# Fitting a helical minibinder to an HTH psq-type domain

The chemical problem at this site is a mixed surface: hydrophobic side chains lie among charged and polar ones, across both helices and loops. A binder has to cover the greasy patches without burying a charge that has no partner. The target is an HTH psq-type domain-containing protein, possibly just one domain of it, and the binder is a two-helix, 67-residue miniprotein. Every structure and binding outcome here is computed, and none is measured.

Target sequence: MKQIEIAHRNSAIVKSAKEGHTIVEIAEIFSMNPRRIMSILKSARVKAKRPVHALESHLCQAIIQDLNLGLKQSDIARKYYVSRQYVSQIKFKYQSLKKQMNKPIIYM

Starting binder: SISELYSRLDNVDGIYVNYKAQYERLKREGKMSPEEEREAERMLRRMLRMMDRIVEQIMREEEKQQQ

Predicted structure:
């Protein structure tokens, strides 16, 4: 790939990060290794959207629902590929709020 | 360590790319049942989530070193 084509590609990568895409999303879009995407963005002093923010509400809610169903923390960690420590942190945070609000129908 | 996290990221990415290429090939050839497609797509999403978690861990560790 010619140097000018690389510069245009890297500029497009930087633009994608500024538009709110995560590292892994940008890697998918440009068919590149995520490590290279991180390196390009570091050189441009641009931070991509953090994946925890984009996933956190869905992931947290799924973990909370599984905790409410009585699944073990280790099984939940394995299911979602997160650390057991992270599951424990979510349990602690949401237990102190104690939202027993109804859930709609649990699927049967 | 951060070096170990980058190695893990590269490893999961390599597995993901190969699995996705195989899935798309089999799907194009009509060799997958709907159940197999759902399972493959579930596996692909899990690998993307693993990479998201590794990237986030790298970002956190780099922030700690900069203090």
């Amino acid at each position: 790939m010619k140097q000018i084509e690389i510069a245009h590609r890297n500029s497009a990568i930087v633009k994608s990060a500024k538009e709110g895409h995560t590292i892994v999303e940008i890697a998918e879009i440009f068919s590149m290794n995520p490590r290279r995407i991180m390196s390009i963005l570091k050189s441009a002093r641009v931070k991509a959207k953090r994946p925890v923010h984009a996933l956190e509400s869905h992931l947290c809610q799924a973990i909370i629902q599984d905790l409410n169903l009585g699944l073990k923390q280790s099984d939940i960690a394995r299911k979602y590929y997160v650390s057991r420590q992270y599951v424990s942190q979510i349990k602690f945070k949401y237990q102190s709020l104690k939202k027993q609000m109804n859930k709609p129908i649990i699927y049967m | 360590s951060i070096s170990e996290l980058y190695s893990r990221l590269d490893n999961v990415d390599g597995i993901y790319v190969n699995y996705k290429a195989q899935y798309e090939r089999l799907k194009r050839e009509g060799k997958m049942s709907p159940e197999e497609e759902r399972e493959a797509e579930r596996m692909l999403r899990r690998m993307l989530r693993m990479m998201d978690r590794i990237v986030e861990q790298i970002m956190r560790e780099e922030e700690k070193q900069q203090q």

Each trial makes a few swaps in the working design, the best binder so far.

## Trial 1: R53M, I58T, E62W

With R53M, I58T and E62W, the binder may well bind less avidly, by prediction, and is set aside. On binder helix 2, I58 packs against target M38 and E62 pairs with target K42, while R53 has no steady partner. Threonine offers less hydrophobic surface and tryptophan cannot form a salt bridge. Either could matter, but the variant has no reliable placement to inspect.

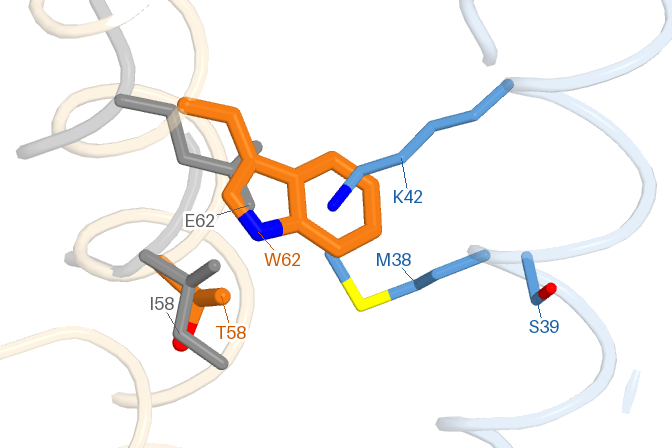
E62W and I58T, overlaid on the earlier pose beside target M38, S39 and K42, with old side chains gray, new ones orange and target residues blue. Each close-up shows one of several predicted models, with close polar atoms joined by dashes; the discussion ignores those that don't recur across predictions.

## Trial 2: M50F, R53H, I58F

Computationally, the binder carrying M50F, R53H and I58F compares unfavorably with the working design and is dropped. Of these helix 2 residues, only I58 has a steady contact, with target M38. A rigid ring may fit poorly there, though the docking is too uncertain to tell.

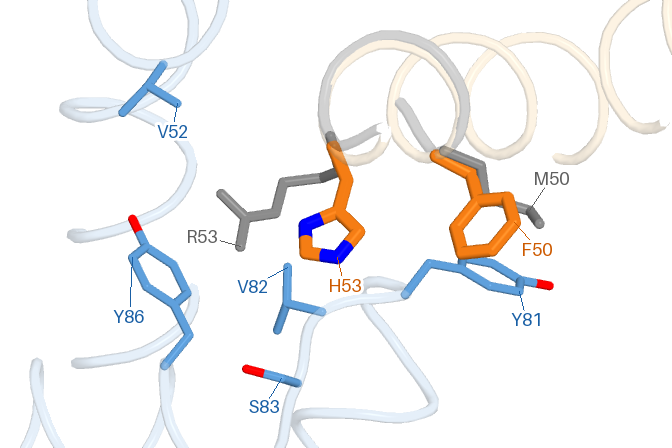
M50F and R53H, overlaid on the earlier pose near target V52, Y81, V82, S83 and Y86.

## Trial 3: D13N, R46G, V55I

With D13N, R46G and V55I, the binder is predicted to hold about as firmly, so the working design stands. The pose shifts, but N13 on helix 1 still meets target P34, and I55 keeps valine's contacts with target I23 and M38, suggesting room for another methyl group. Position 46 has no steady partner either way.

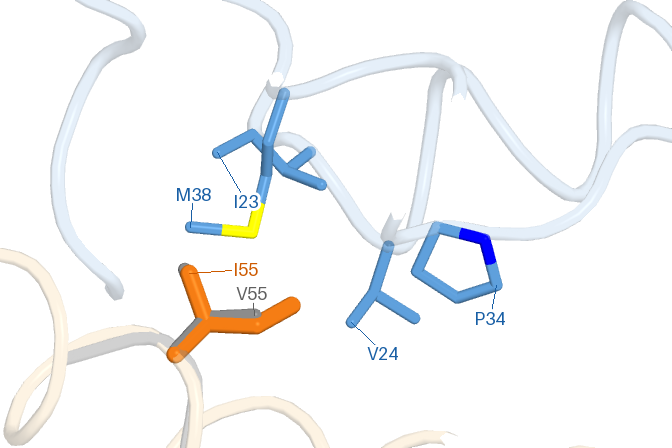
V55I with target I23, V24, P34 and M38, the old binder overlaid on the new pose.

## Trial 4: L9M, R46M, E56Q

With L9M, R46M and E56Q, the binder is expected to bind less avidly and is not kept. Binder L9 rests on target P34 and binder E56 on target V52, while R46 is unengaged. Methionine is more flexible than leucine and glutamine removes a charge, but without a dependable model of the complex the cause stays open.

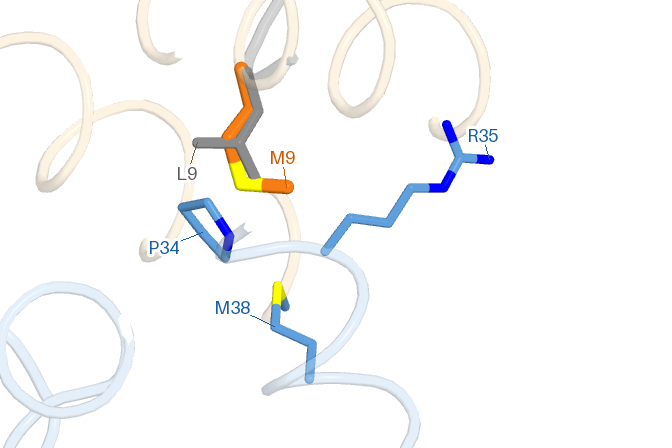
L9M, overlaid on the earlier pose beside target P34, R35 and M38.

## Trial 5: Y6F, D13F, R53Q

Computationally, the binder carrying Y6F, D13F and R53Q compares favorably and becomes the working design. D13 meets only target P34, whereas F13 spreads over M32, N33 and P34, plausibly a better use of that partly nonpolar surface. Q53 gains packing on target S57 and Q61 and a hydrogen bond to Q61. F6 stays on target R35 but gives up tyrosine's hydrogen bond to K42.

The pose shifts too: binder R46 reaches target L97 and Q100, and binder E62 loses its salt bridge. No single swap can take the credit.

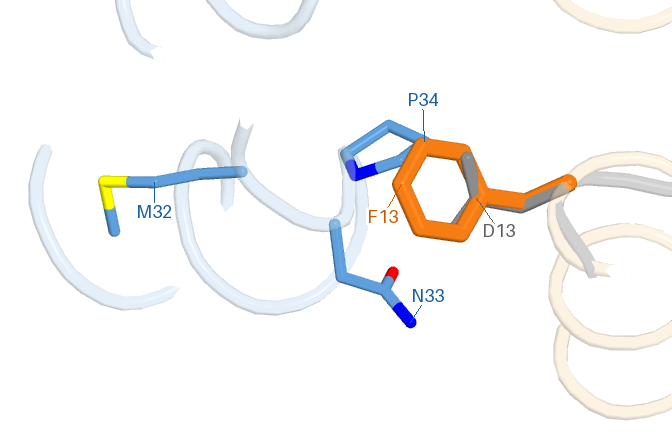
D13F with target M32, N33 and P34, the old binder overlaid on the new pose.

## Trial 6: F13S, Q57E, R60K

With F13S, Q57E and R60K, the modelled binder holds less firmly and is discarded. Serine retains only target P34 from the ring's footprint, and binder positions 57 and 60 both leave target H58. In the shifted pose, binder R46 and L48 also lose their partners. This fits a role for F13 without isolating it.

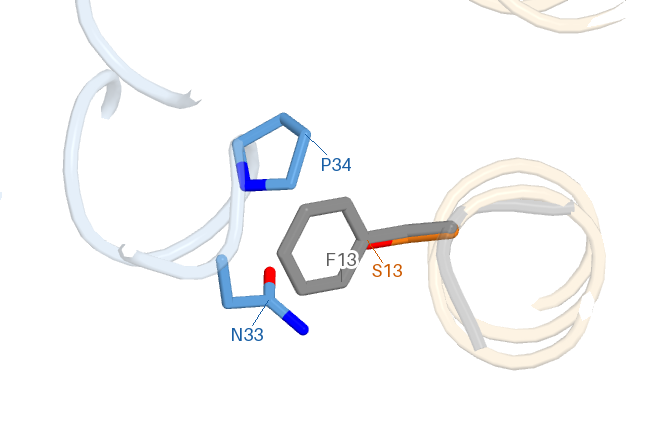
F13S with target N33 and P34, the old binder overlaid on the new pose.

## Trial 7: S1T, M47Q, Q53E

With S1T, M47Q and Q53E, the binder may well bind just as before, by prediction, and the working design stays. Binder positions 1 and 47 only graze target Q65 and M101, before and after. E53 gives up the hydrogen bond to target Q61 and merely brushes H53 and A54, so that bond looks dispensable here.

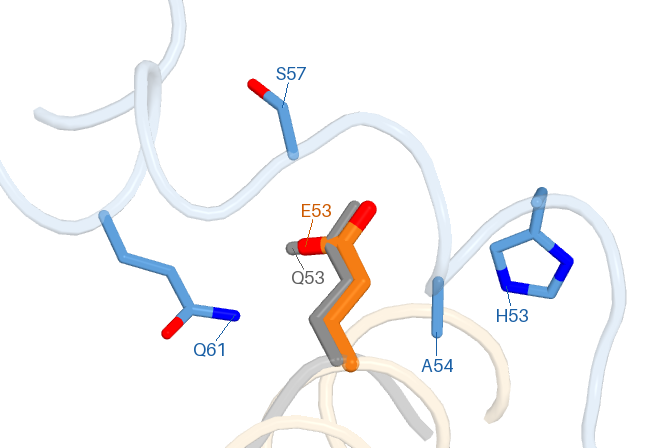
Q53E with target H53, A54, S57 and Q61.

## Trial 8: D10K, M47V, R49Q

Computationally, the binder carrying D10K, M47V and R49Q compares very unfavorably and is dropped. Binder D10 forms a salt bridge with target R35, whereas M47 and R49 make little contact. Lysine would turn that attraction into repulsion, a likely explanation, although no credible pose emerges to confirm it.

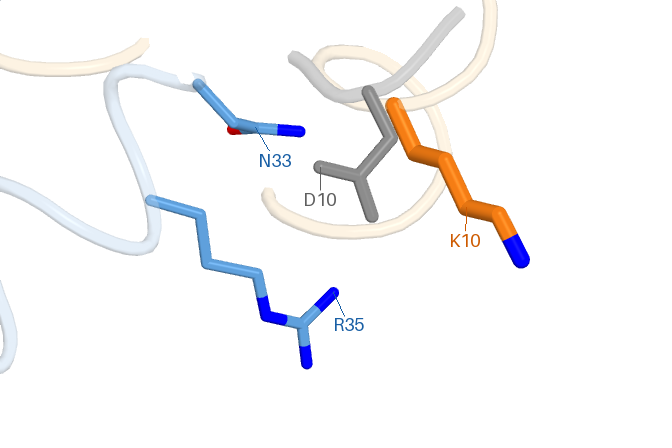
D10K, overlaid on the earlier pose beside target N33 and R35.

## Trial 9: I2L, M59H

With I2L and M59H, the binder is predicted to hold far more firmly and becomes the working design. Position 2 has no steady contact either way, and H59 packs on target R50 as methionine does. The gains lie elsewhere, with binder Q22 and A40 meeting target I105, and binder L26 meeting I106. Covering these loop isoleucines plausibly helps, but the local contacts do not explain how the swaps bring it about.

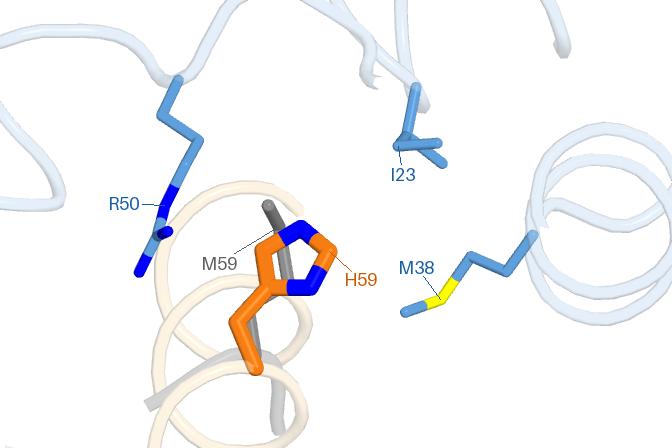
M59H with target I23, M38 and R50.

## Trial 10: S7N, K31L, E35R

With S7N, K31L and E35R, the binder is expected to bind more avidly and is carried forward. N7 now brushes target R35, L31 in the binder's loop grazes target I106 as lysine does, and binder position 35 remains unengaged. Elsewhere, binder M32 packs on target I105 and binder R60 hydrogen-bonds to target H58, so the benefit may be indirect.

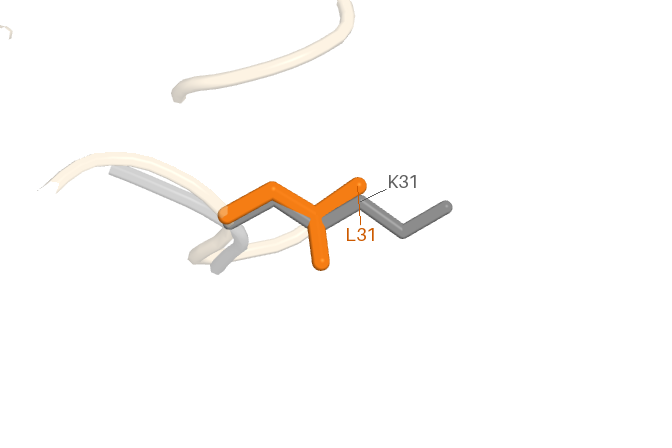
K31L, with no target residue near enough to draw.

## Trial 11: L9K, R46N, I58T

Computationally, the binder carrying L9K, R46N and I58T compares very poorly and is set aside. All three positions are engaged: L9 with target P34, R46 with L97 and Q100, and I58 with M38. The swaps put polar groups against nonpolar partners and shorten the reach of position 46. Any could hurt, and the new binding mode is unresolved.

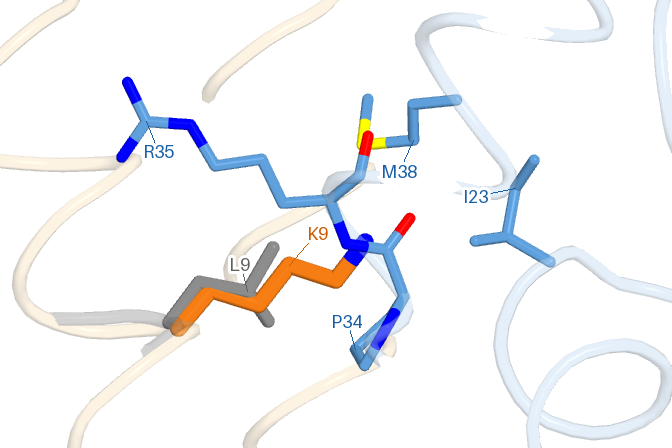
L9K, overlaid on the earlier pose beside target I23, P34, R35 and M38.

## Trial 12: D10E, Q57Y

With D10E and Q57Y, the modelled binder holds far less firmly and is not kept. E10 preserves the salt bridge to target R35 but loses aspartate's hydrogen bond to N33. Y57 trades a hydrogen bond to the target Q61 backbone for one to Q65, adding packing on A62. Meanwhile, binder F13 moves from target M32 and N33 toward A27 and E28. The larger side chains may disturb the fit despite making new contacts.

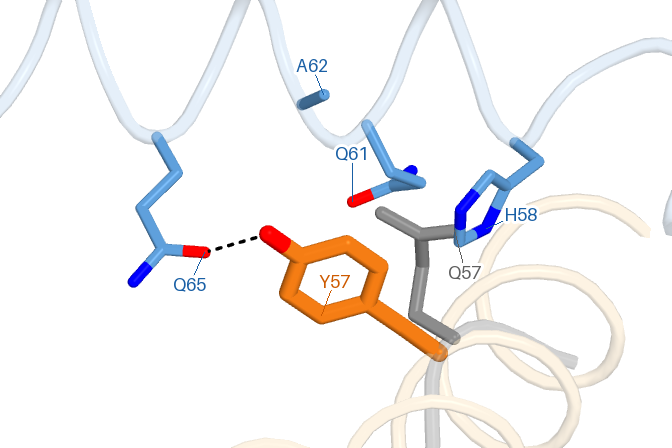
Q57Y with target H58, Q61, A62 and Q65.

## Trial 13: Q22R, L31K, R60E

With Q22R, L31K and R60E, the binder may well bind far less avidly, by prediction, and is dropped. E60 removes a like-charge approach to target R50 and still hydrogen-bonds to H58. However, R22 loses glutamine's packing on target P104 and I105 and its hydrogen bond to the I105 backbone. The pose shifts, and binder positions 26, 31 and 32 also leave that loop, which probably outweighs any electrostatic relief.

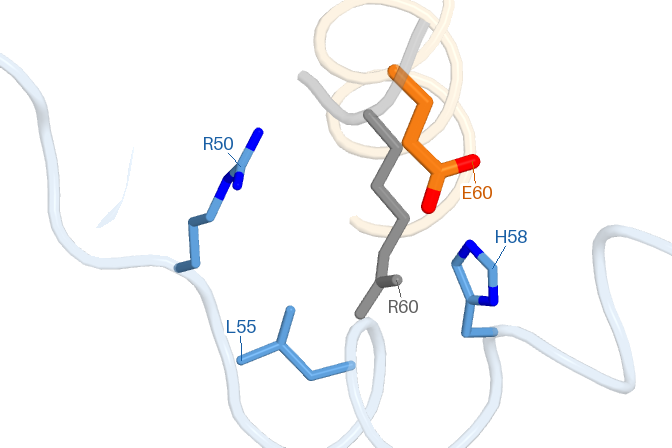
R60E with target R50, L55 and H58.

## Trial 14: F6L, D52E, Q53K

Computationally, the binder carrying F6L, D52E and Q53K falls far behind, and the working design stands. L6 still packs on target R35. E52 keeps aspartate's contacts and adds a hydrogen bond to target T22, but its longer reach brings it near target E25, a possible repulsion. K53 lacks the hydrogen bond to target Q61, though trial 7 tolerates that loss. Binder V12 also leaves target M101.

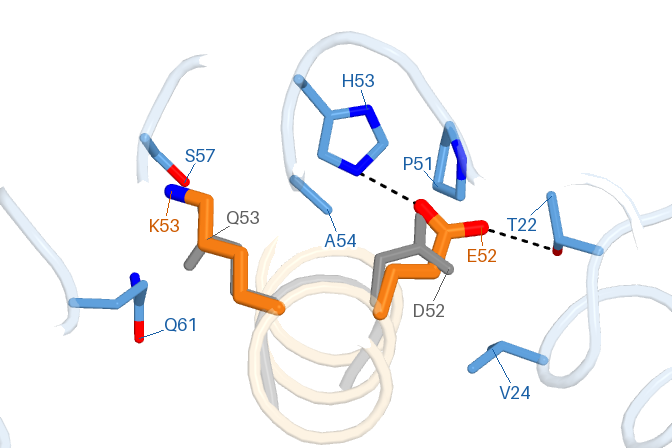
D52E and Q53K with target T22, V24, P51, H53, A54, S57 and Q61.

## Trial 15: D52S, E56L, H59Y

With D52S, E56L and H59Y, the binder is predicted to hold far less firmly and is discarded. S52 keeps only target P51, losing V24 and the hydrogen bond to H53. L56 touches target R50 but cannot replace glutamate's salt bridge. Y59 adds packing on target M38, apparently too little to offset these losses, and possibly a problem itself.

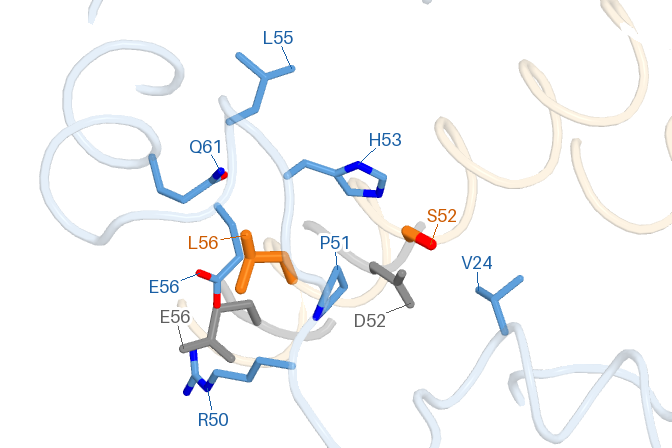
E56L and D52S with target V24, R50, P51, H53, L55, E56 and Q61.

## Trial 16: N7S, R8Q, H59F

With N7S, R8Q and H59F, the binder is expected to bind far less avidly and is not kept. Positions 7 and 8 lose only glancing contacts. F59 touches target I23 and M38 as well as R50, yet binder Q53 and E56 lose packing on target A54 and L55. As with tyrosine, the larger ring may unsettle helix 2, though neither is tested alone.

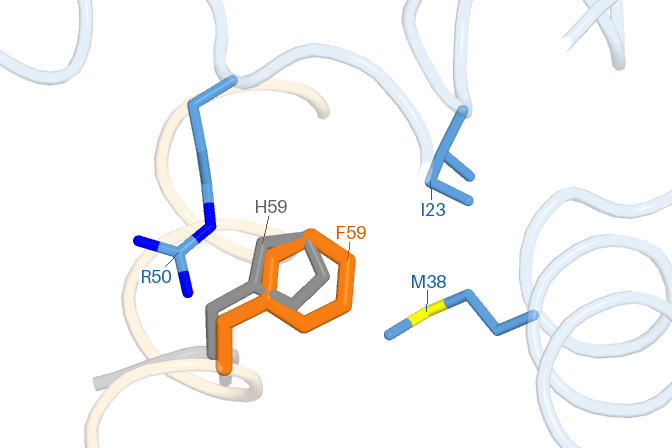
H59F with target I23, M38 and R50.

## What this target wants

The best design comes from trial 10 and carries I2L, Y6F, S7N, D13F, K31L, E35R, R53Q and M59H. It is predicted to bind far better than the start, through a confidently modelled interface.

Final binder: SLSELFNRLDNVFGIYVNYKAQYERLKREGLMSPREEREAERMLRRMLRMMDQIVEQIHREEEKQQQ

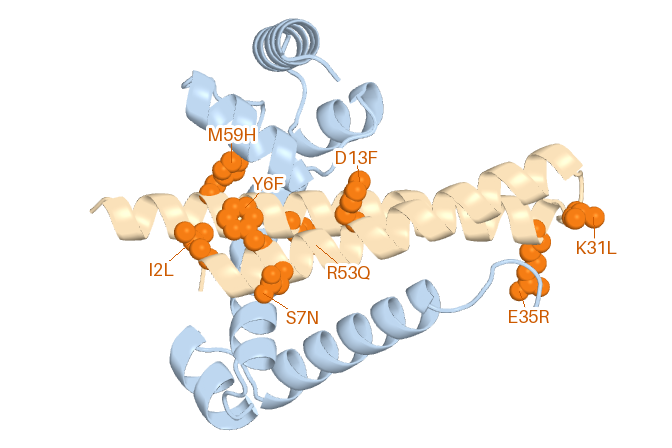
The final complex, with the target pale blue, the binder pale orange and side chains that differ from the start as orange spheres.

Since the swaps come in groups, individual preferences are inferences. The predictions favor hydrophobic cover on the target: binder L9 and F13 over P34, valine or isoleucine at 55 against I23 and M38, and I58 on M38. They also favor a hold on the target's I105 loop, with binder Q22 bonding to its backbone and L26, M32 and A40 packing around it.

Among the polar positions, they favor short aspartates at binder 10 and 52, facing target R35 and H53, and binder E56 and H59 at target R50. They disfavor positive charges at binder 9, 10 and 22, threonine or phenylalanine at 58, and larger rings at 59. Extra contacts at one position are a poor guide when the fit elsewhere loosens.